The target was a DUF2171 domain-containing protein, or possibly a single domain of it. Its binding site spread across strands, neighbouring loops and part of a helix, where nonpolar side chains lay among charged ones.

Target sequence: MVDAKQVQPKMPVICSNNVPFARVDHMDGSDTIKLARDENGEHHYIPLSWVQSVDESGIHLDRPGKDAMKQWSTDPLH

Starting design, a 71-residue minibinder: GARELARLIEALLRRWKRTGEPKDEIRRLWNAHFPEFMRLNNLIFLKRPVSDDENRVWDLSLAMYRVLNSN

The two are predicted to dock like this:
Amino acid sequence: MVDAKQVQPKMPVICSNNVPFARVDHMDGSDTIKLARDENGEHHYIPLSWVQSVDESGIHLDRPGKDAMKQWSTDPLH
Amino acid sequence: GARELARLIEALLRRWKRTGEPKDEIRRLWNAHFPEFMRLNNLIFLKRPVSDDENRVWDLSLAMYRVLNSN
């Protein structure tokens, strides 16, 4: 599992198809990533456990962007 | 350039938000400019200089992807 400290503000969030679709705002606690505001001004939240790897392009999720956007939350995760 | 592209993307997203169309036009533009969006992504993550207009284009590319892959 990727260490929460590897997740930093402004990092691109890249789906498993290698397409950036969001940007990190900050870690919310030790296990939740708060994403930067979208075009409607809303933050979304994803679990750290979705992160497969971190490299020089950003954080890479274990699922396609379509699935991430169906499964992400507008409220902080618990 | 980047300024004109950003204005075009903004106009398309605004029209889509209002009407639900033209998703096909957004898809064509995104596909046509995808290599440029990835170039900007790499510059931004590596903290290399980009213009304000280029940064805006990159932010808008994320929004385009989300529109194209929503629902």

The binder's second and third helices covered the target's Pro12 and the stretch from Val19 to Arg23, while its first helix reached the target's Asn40. All structures and changes in binding described here were computed, not measured. Each step altered the parent sequence, meaning the best design up to that point, and was compared with it.

The first step, N41M in helix 2, decreased predicted affinity. The binder's Asn41 had rested against the target's Pro12 and Pro20, but with methionine the complex could not be modelled reliably. The longer side chain may have been hard to accommodate there. Asparagine was retained.

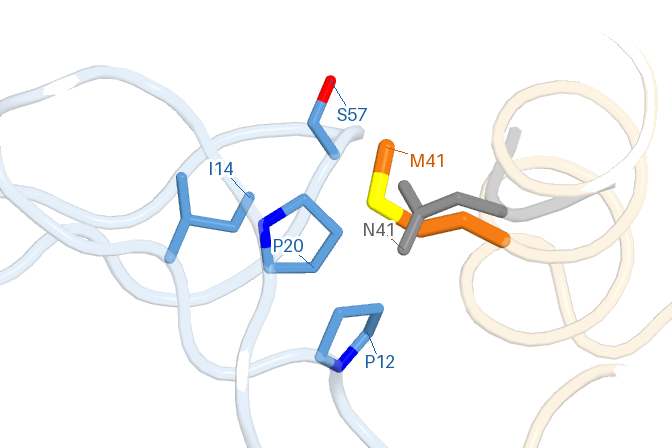
N41M beside target Pro12, Ile14, Pro20 and Ser57, with the old side chain gray, the new one orange and target residues blue. Only one of the repeated predictions is pictured each time, with dashes for its possible hydrogen bonds; some don't hold up in repeat predictions, and the text doesn't count them.

W58F, in helix 3, scored above the parent sequence and was adopted. Phenylalanine kept the tryptophan's contacts with the target's Pro12 and Arg23 and added Pro20, while the binder's Ile44 also reached Arg23. The smaller ring probably fitted this surface more closely while remaining broad enough to cover it.

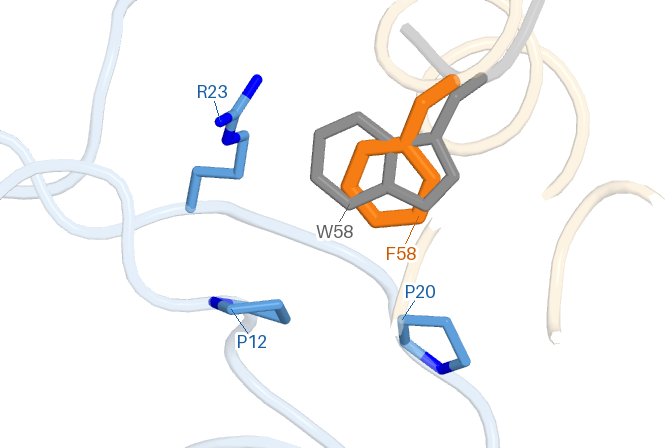
W58F with the target's Pro12, Pro20 and Arg23.

With L46A, in helix 2, predicted binding was stronger, and the substitution was carried forward. Leucine had only grazed the target's Glu56, and alanine made no consistent contact. The contacts did not explain the gain, although a bulky nonpolar group has little to offer an acidic neighbour.

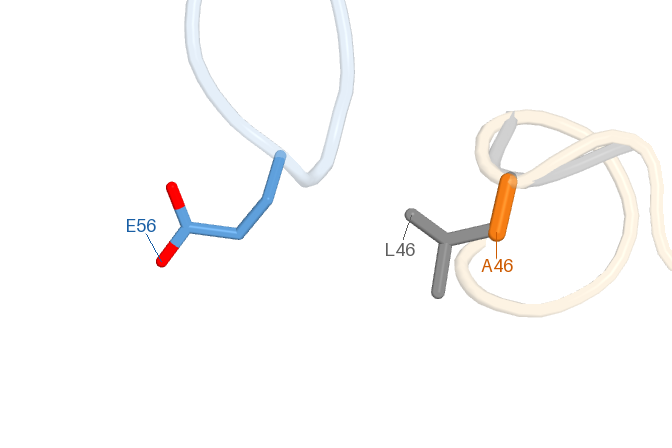
L46A near the target's Glu56.

A63Y, in helix 3, was expected to give a weaker binder and was dropped. Alanine and tyrosine both lay against the target's Glu39, so the extra bulk brought no new partner. Why it was a disadvantage was unclear from the contacts.

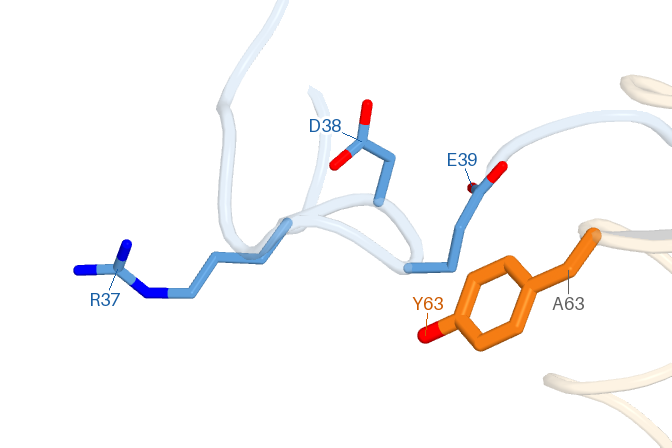
A63Y alongside target Arg37, Asp38 and Glu39.

N69D, also in helix 3, scored below the parent sequence. The binder's Asn69 had leaned on the target's Lys66. Aspartate hydrogen-bonded to the backbone of target Gly65 and Lys66, but the binder's Leu62, Tyr65 and Arg66 lost contact with the target's Arg23, Gly65 and Asp38, respectively. The new bonds may have come at the expense of fit along the helix, and Asn69 stayed.

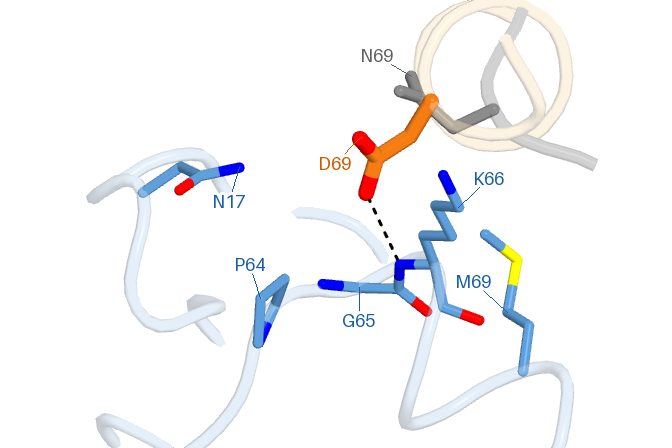
N69D with target Gly65, Lys66 and Met69.

Predicted affinity decreased with D59S, which was not kept. Asp59, in the binder's third helix, had formed a salt bridge with the target's Arg23, whereas the short, neutral serine scarcely reached it. In this parent sequence Asp59 was the arginine's only salt-bridge partner, which probably made the loss costly.

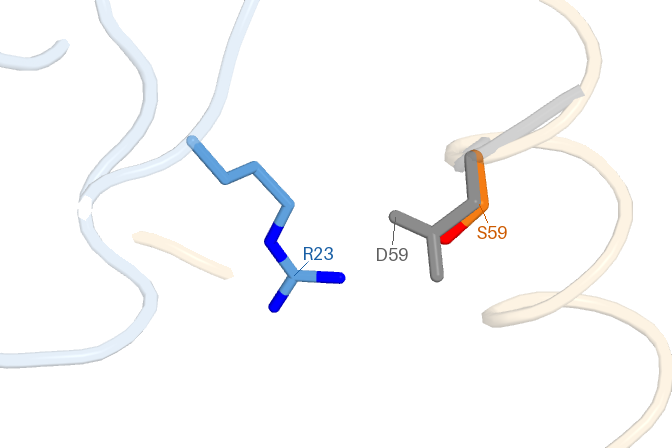
D59S opposite the target's Arg23.

F45G, in helix 2, scored far above the parent sequence and replaced it. Phenylalanine had spread over the target's Met11, Pro12 and Asp55 through Gly58, a surface that glycine only brushed. However, the binder's Phe37 now met target Pro20, its Ile44 met target Pro12, and its Ala46 formed a backbone-to-backbone hydrogen bond with target Glu56. Removing the ring plausibly let the helix settle closer, outweighing the loss of binder Asn42's hydrogen bond to target Ser57 and binder Phe58's contact with Pro20. A side chain with many contacts can still be in the way.

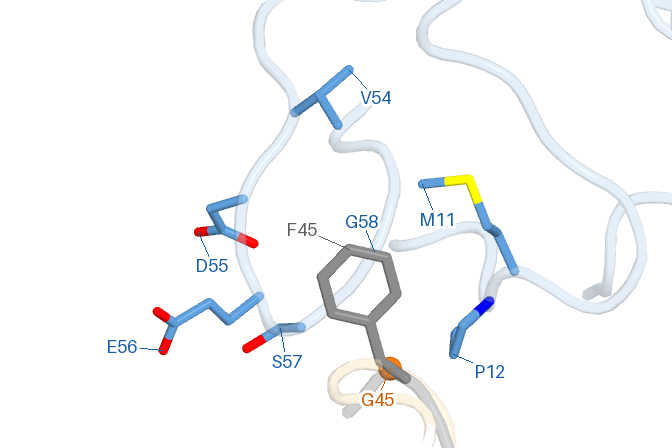
F45G with target Met11, Pro12 and Val54 through Gly58.

A46S left predicted binding about the same, so alanine remained. Both residues made the hydrogen bond to the target's Glu56. Because that bond joined main-chain atoms, exchanging one small side chain for another presumably mattered little.

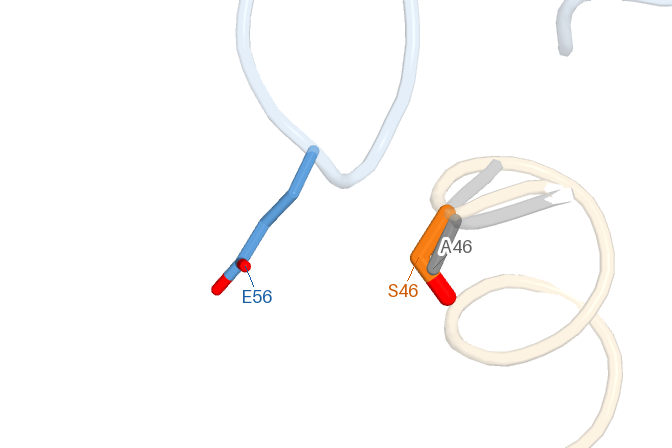
A46S beside the target's Glu56.

K17H, in helix 1, scored level with the parent sequence and was not adopted. The binder's Lys17 had hydrogen-bonded to the target's Asn40 and the backbone of its Glu39, while histidine made only glancing contact with Asn40. Those bonds apparently contributed little, as is common where water can take a partner's place.

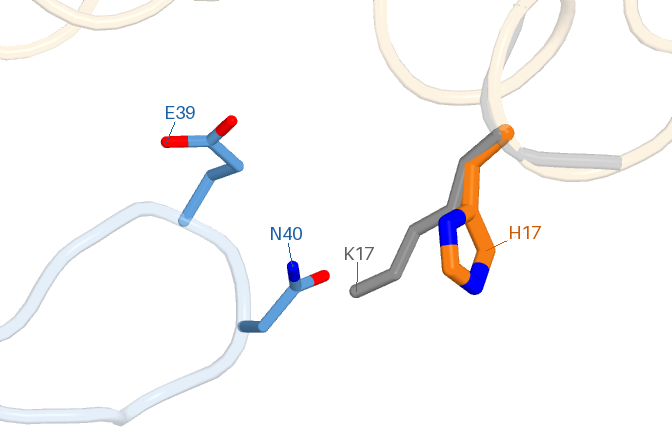
K17H near target Glu39 and Asn40.

The next step combined Y65R, R66F and S70A, and predicted binding was far weaker. In helix 3, the binder's Tyr65 had covered the target's Val19, Phe21, Gly65 and Met69. Its neighbour Arg66 had hydrogen-bonded to the target's Phe21 backbone, formed a salt bridge with Glu39 and touched Asp38 and Met69. The binder's Ser70, in the following loop, had only skimmed Met69. The variant had no dependable placement and was discarded. Losing the tyrosine and arginine seemed the likeliest cause, but no substitution was tested alone.

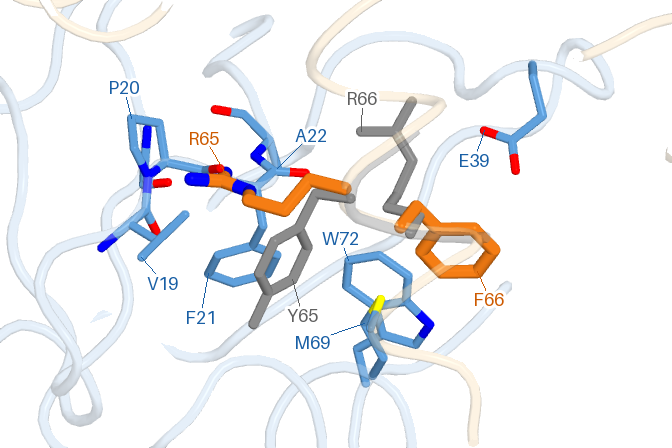
R66F and Y65R, superimposed on the parent sequence's pose, with target residues including Val19, Phe21, Glu39 and Met69.

Together, N41F, N55Q and A63H scored far below the parent sequence and were rejected. The binder's Phe41 reached the target's Ile14 but gave up asparagine's hydrogen bond to the backbone of target Ser57. The binder's Gln55 lost a hydrogen bond to target Arg23, and its His63 still touched target Glu39. Although binder Phe58 regained target Pro20, binder Met38 and Ile44 lost their contacts. Helix 2 may have been displaced, though the blame could not be assigned to one substitution.

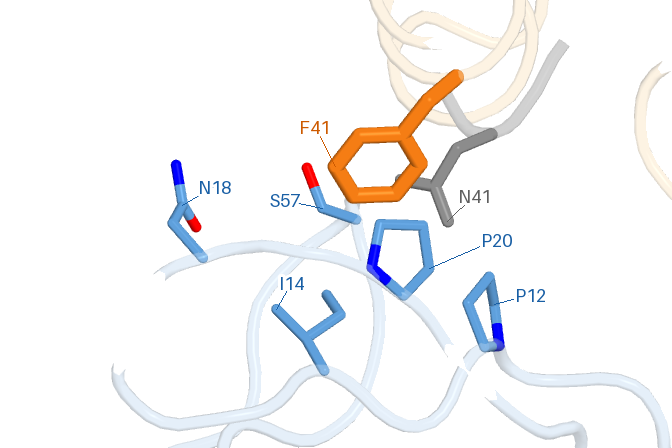
N41F among target Pro12, Ile14, Asn18, Pro20 and Ser57.

F58D sharply decreased predicted affinity, and phenylalanine stayed. The ring had lain against the target's Pro12 and Arg23, whereas the aspartate variant yielded no trustworthy bound structure. Even beside an arginine, a small acid seemed a poor replacement for a broad nonpolar surface.

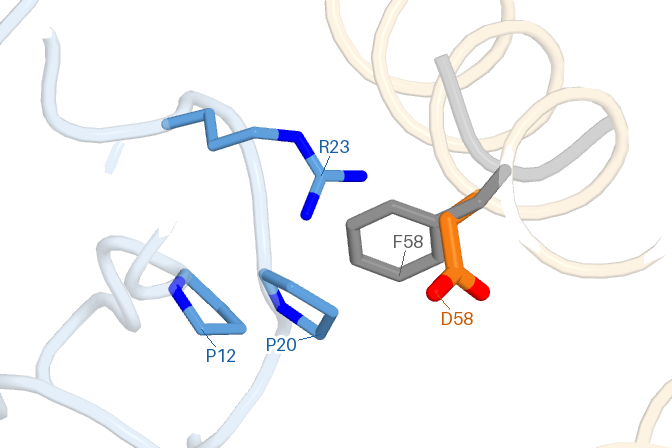
F58D with target Pro12, Pro20 and Arg23.

With K17Q, predicted affinity was essentially unchanged, and the parent sequence stood. Glutamine preserved the hydrogen bond to the target's Asn40 but not the one to its Glu39 backbone. As with histidine, this suggested that little depended on this binder position.

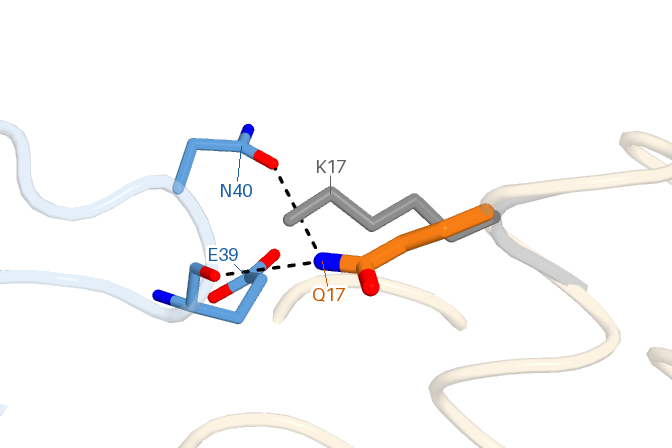
K17Q beside target Glu39 and Asn40.

The combination of A46E, F58I and D59N was expected to be a much weaker binder and was set aside. The binder's Glu46 kept its backbone bond but brought negative charge close to the target's Glu56. Isoleucine at 58 lost target Pro12 and hardly met Arg23, while asparagine at 59 reduced the salt bridge with Arg23 to a hydrogen bond. The binder's Asn41 also lost its hold on target Pro12 and Ser57. Repulsion, poorer packing and lost charge pairing could all have contributed.

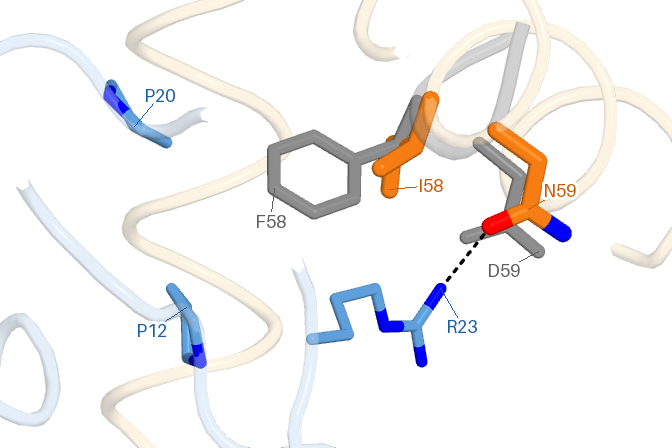
F58I and D59N with target Pro12, Pro20 and Arg23.

P22G, W30F and N55E together increased predicted affinity, and all were carried forward. Binder position 22, in a loop, had no lasting target contact before or after, and Phe30 in helix 2 touched the target's Val19 more lightly than tryptophan had. In helix 3, Glu55 turned a hydrogen bond with target Arg23 into a salt bridge. The binder's Asn42 and Phe58 regained target Ser57 and Pro20, respectively, while its Ile44 lost Arg23. The added charge pair was a plausible explanation, but its effect was not isolated.

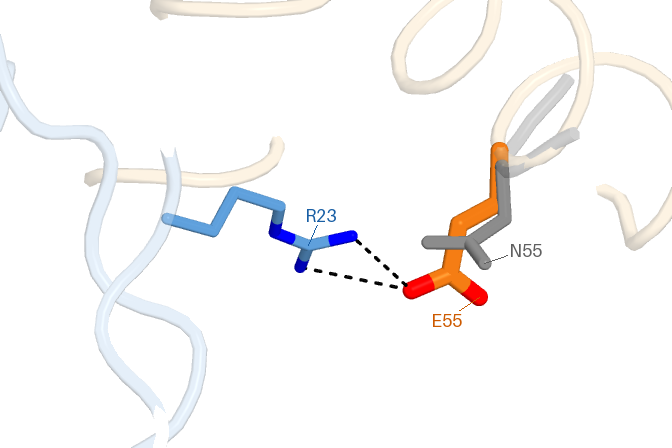
N55E opposite the target's Arg23.

D59I scored about the same as the parent sequence, which kept its aspartate. Isoleucine gave up the salt bridge to the target's Arg23, the binder's Phe58 and Leu62 also lost that arginine, and its Phe37 lost target Pro20. The binder's Glu55, absent when D59S was tried, may have compensated, although isoleucine and serine also differ chemically.

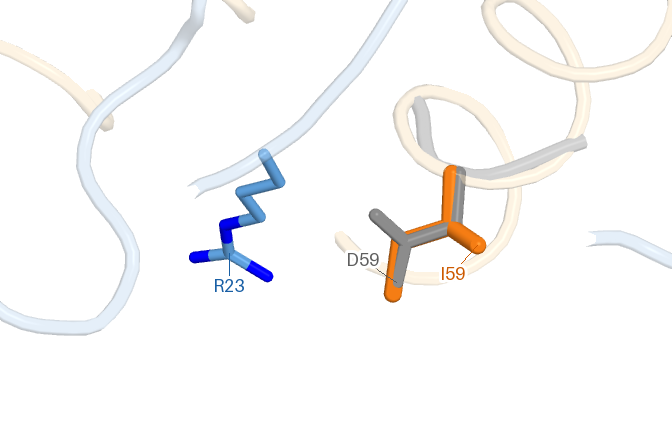
D59I near the target's Arg23.

F37L, in helix 2, made no appreciable difference to predicted binding and was not retained. Leucine sat against the target's Pro20 as phenylalanine had, suggesting that this nonpolar contact did not require a ring.

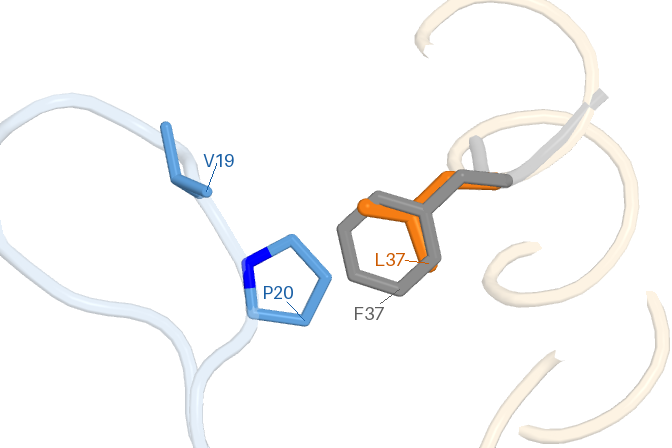
F37L with target Val19 and Pro20.

Predicted binding was much weaker with N41Y, so asparagine remained. Tyrosine touched the target's Pro12, Ile14, Pro20 and Ser57 but lost the hydrogen bond to the Ser57 backbone. Along helix 2, the binder's Phe34, Met38 and Asn42 lost the target's Val19, Pro20 and Ser57, respectively. Taken with the methionine and phenylalanine variants, this suggested that a larger residue here pushed the helix away.

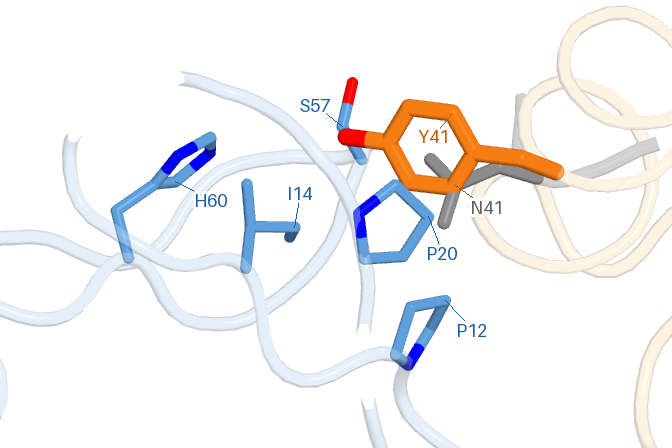
N41Y among target Pro12, Ile14, Pro20, Ser57 and His60.

The best design overall carried P22G, W30F, F45G, L46A, N55E and W58F. It scored far above the starting design, and its interface was modelled with confidence.

Final sequence: GARELARLIEALLRRWKRTGEGKDEIRRLFNAHFPEFMRLNNLIGAKRPVSDDEERVFDLSLAMYRVLNSN

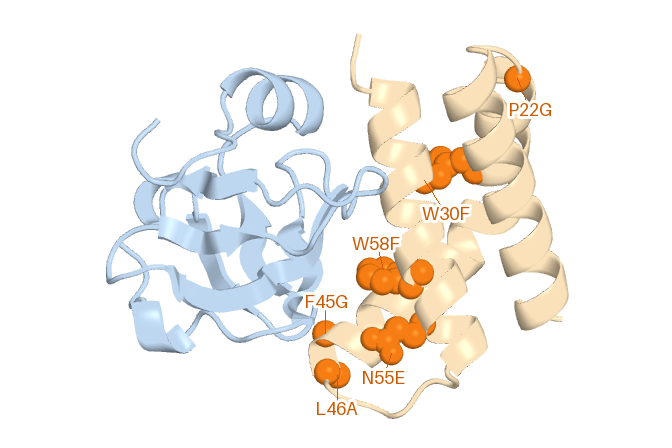
The final complex, with the target pale blue, the binder pale orange and side chains that differ from the start as orange spheres.

The predictions favored a binder that covered the target's Pro12, Val19 and Pro20 with two closely fitted helices. On helix 2, that meant nonpolar side chains at 34, 37, 38 and 44, and a compact, hydrogen-bonding asparagine at 41, joined at target Ser57 by the binder's Asn42. Glycine at 45 and a small residue at 46 suited the approach to the target's Glu56 backbone.

On helix 3, they favored phenylalanine at 58 and acidic residues at 55 and 59 facing the target's Arg23, though Asp59 appeared replaceable in the design carrying Glu55. The binder's Leu62, Tyr65 and Arg66 supplied nonpolar, aromatic and charged contacts around the target's Phe21 and Glu39, with alanine preferred at 63 and asparagine at 69. Binder position 17 was tolerant. The predictions argued against bulk at 41 and 45, tyrosine at 63, aspartate at 58 or 69, and giving up Tyr65 and Arg66 together.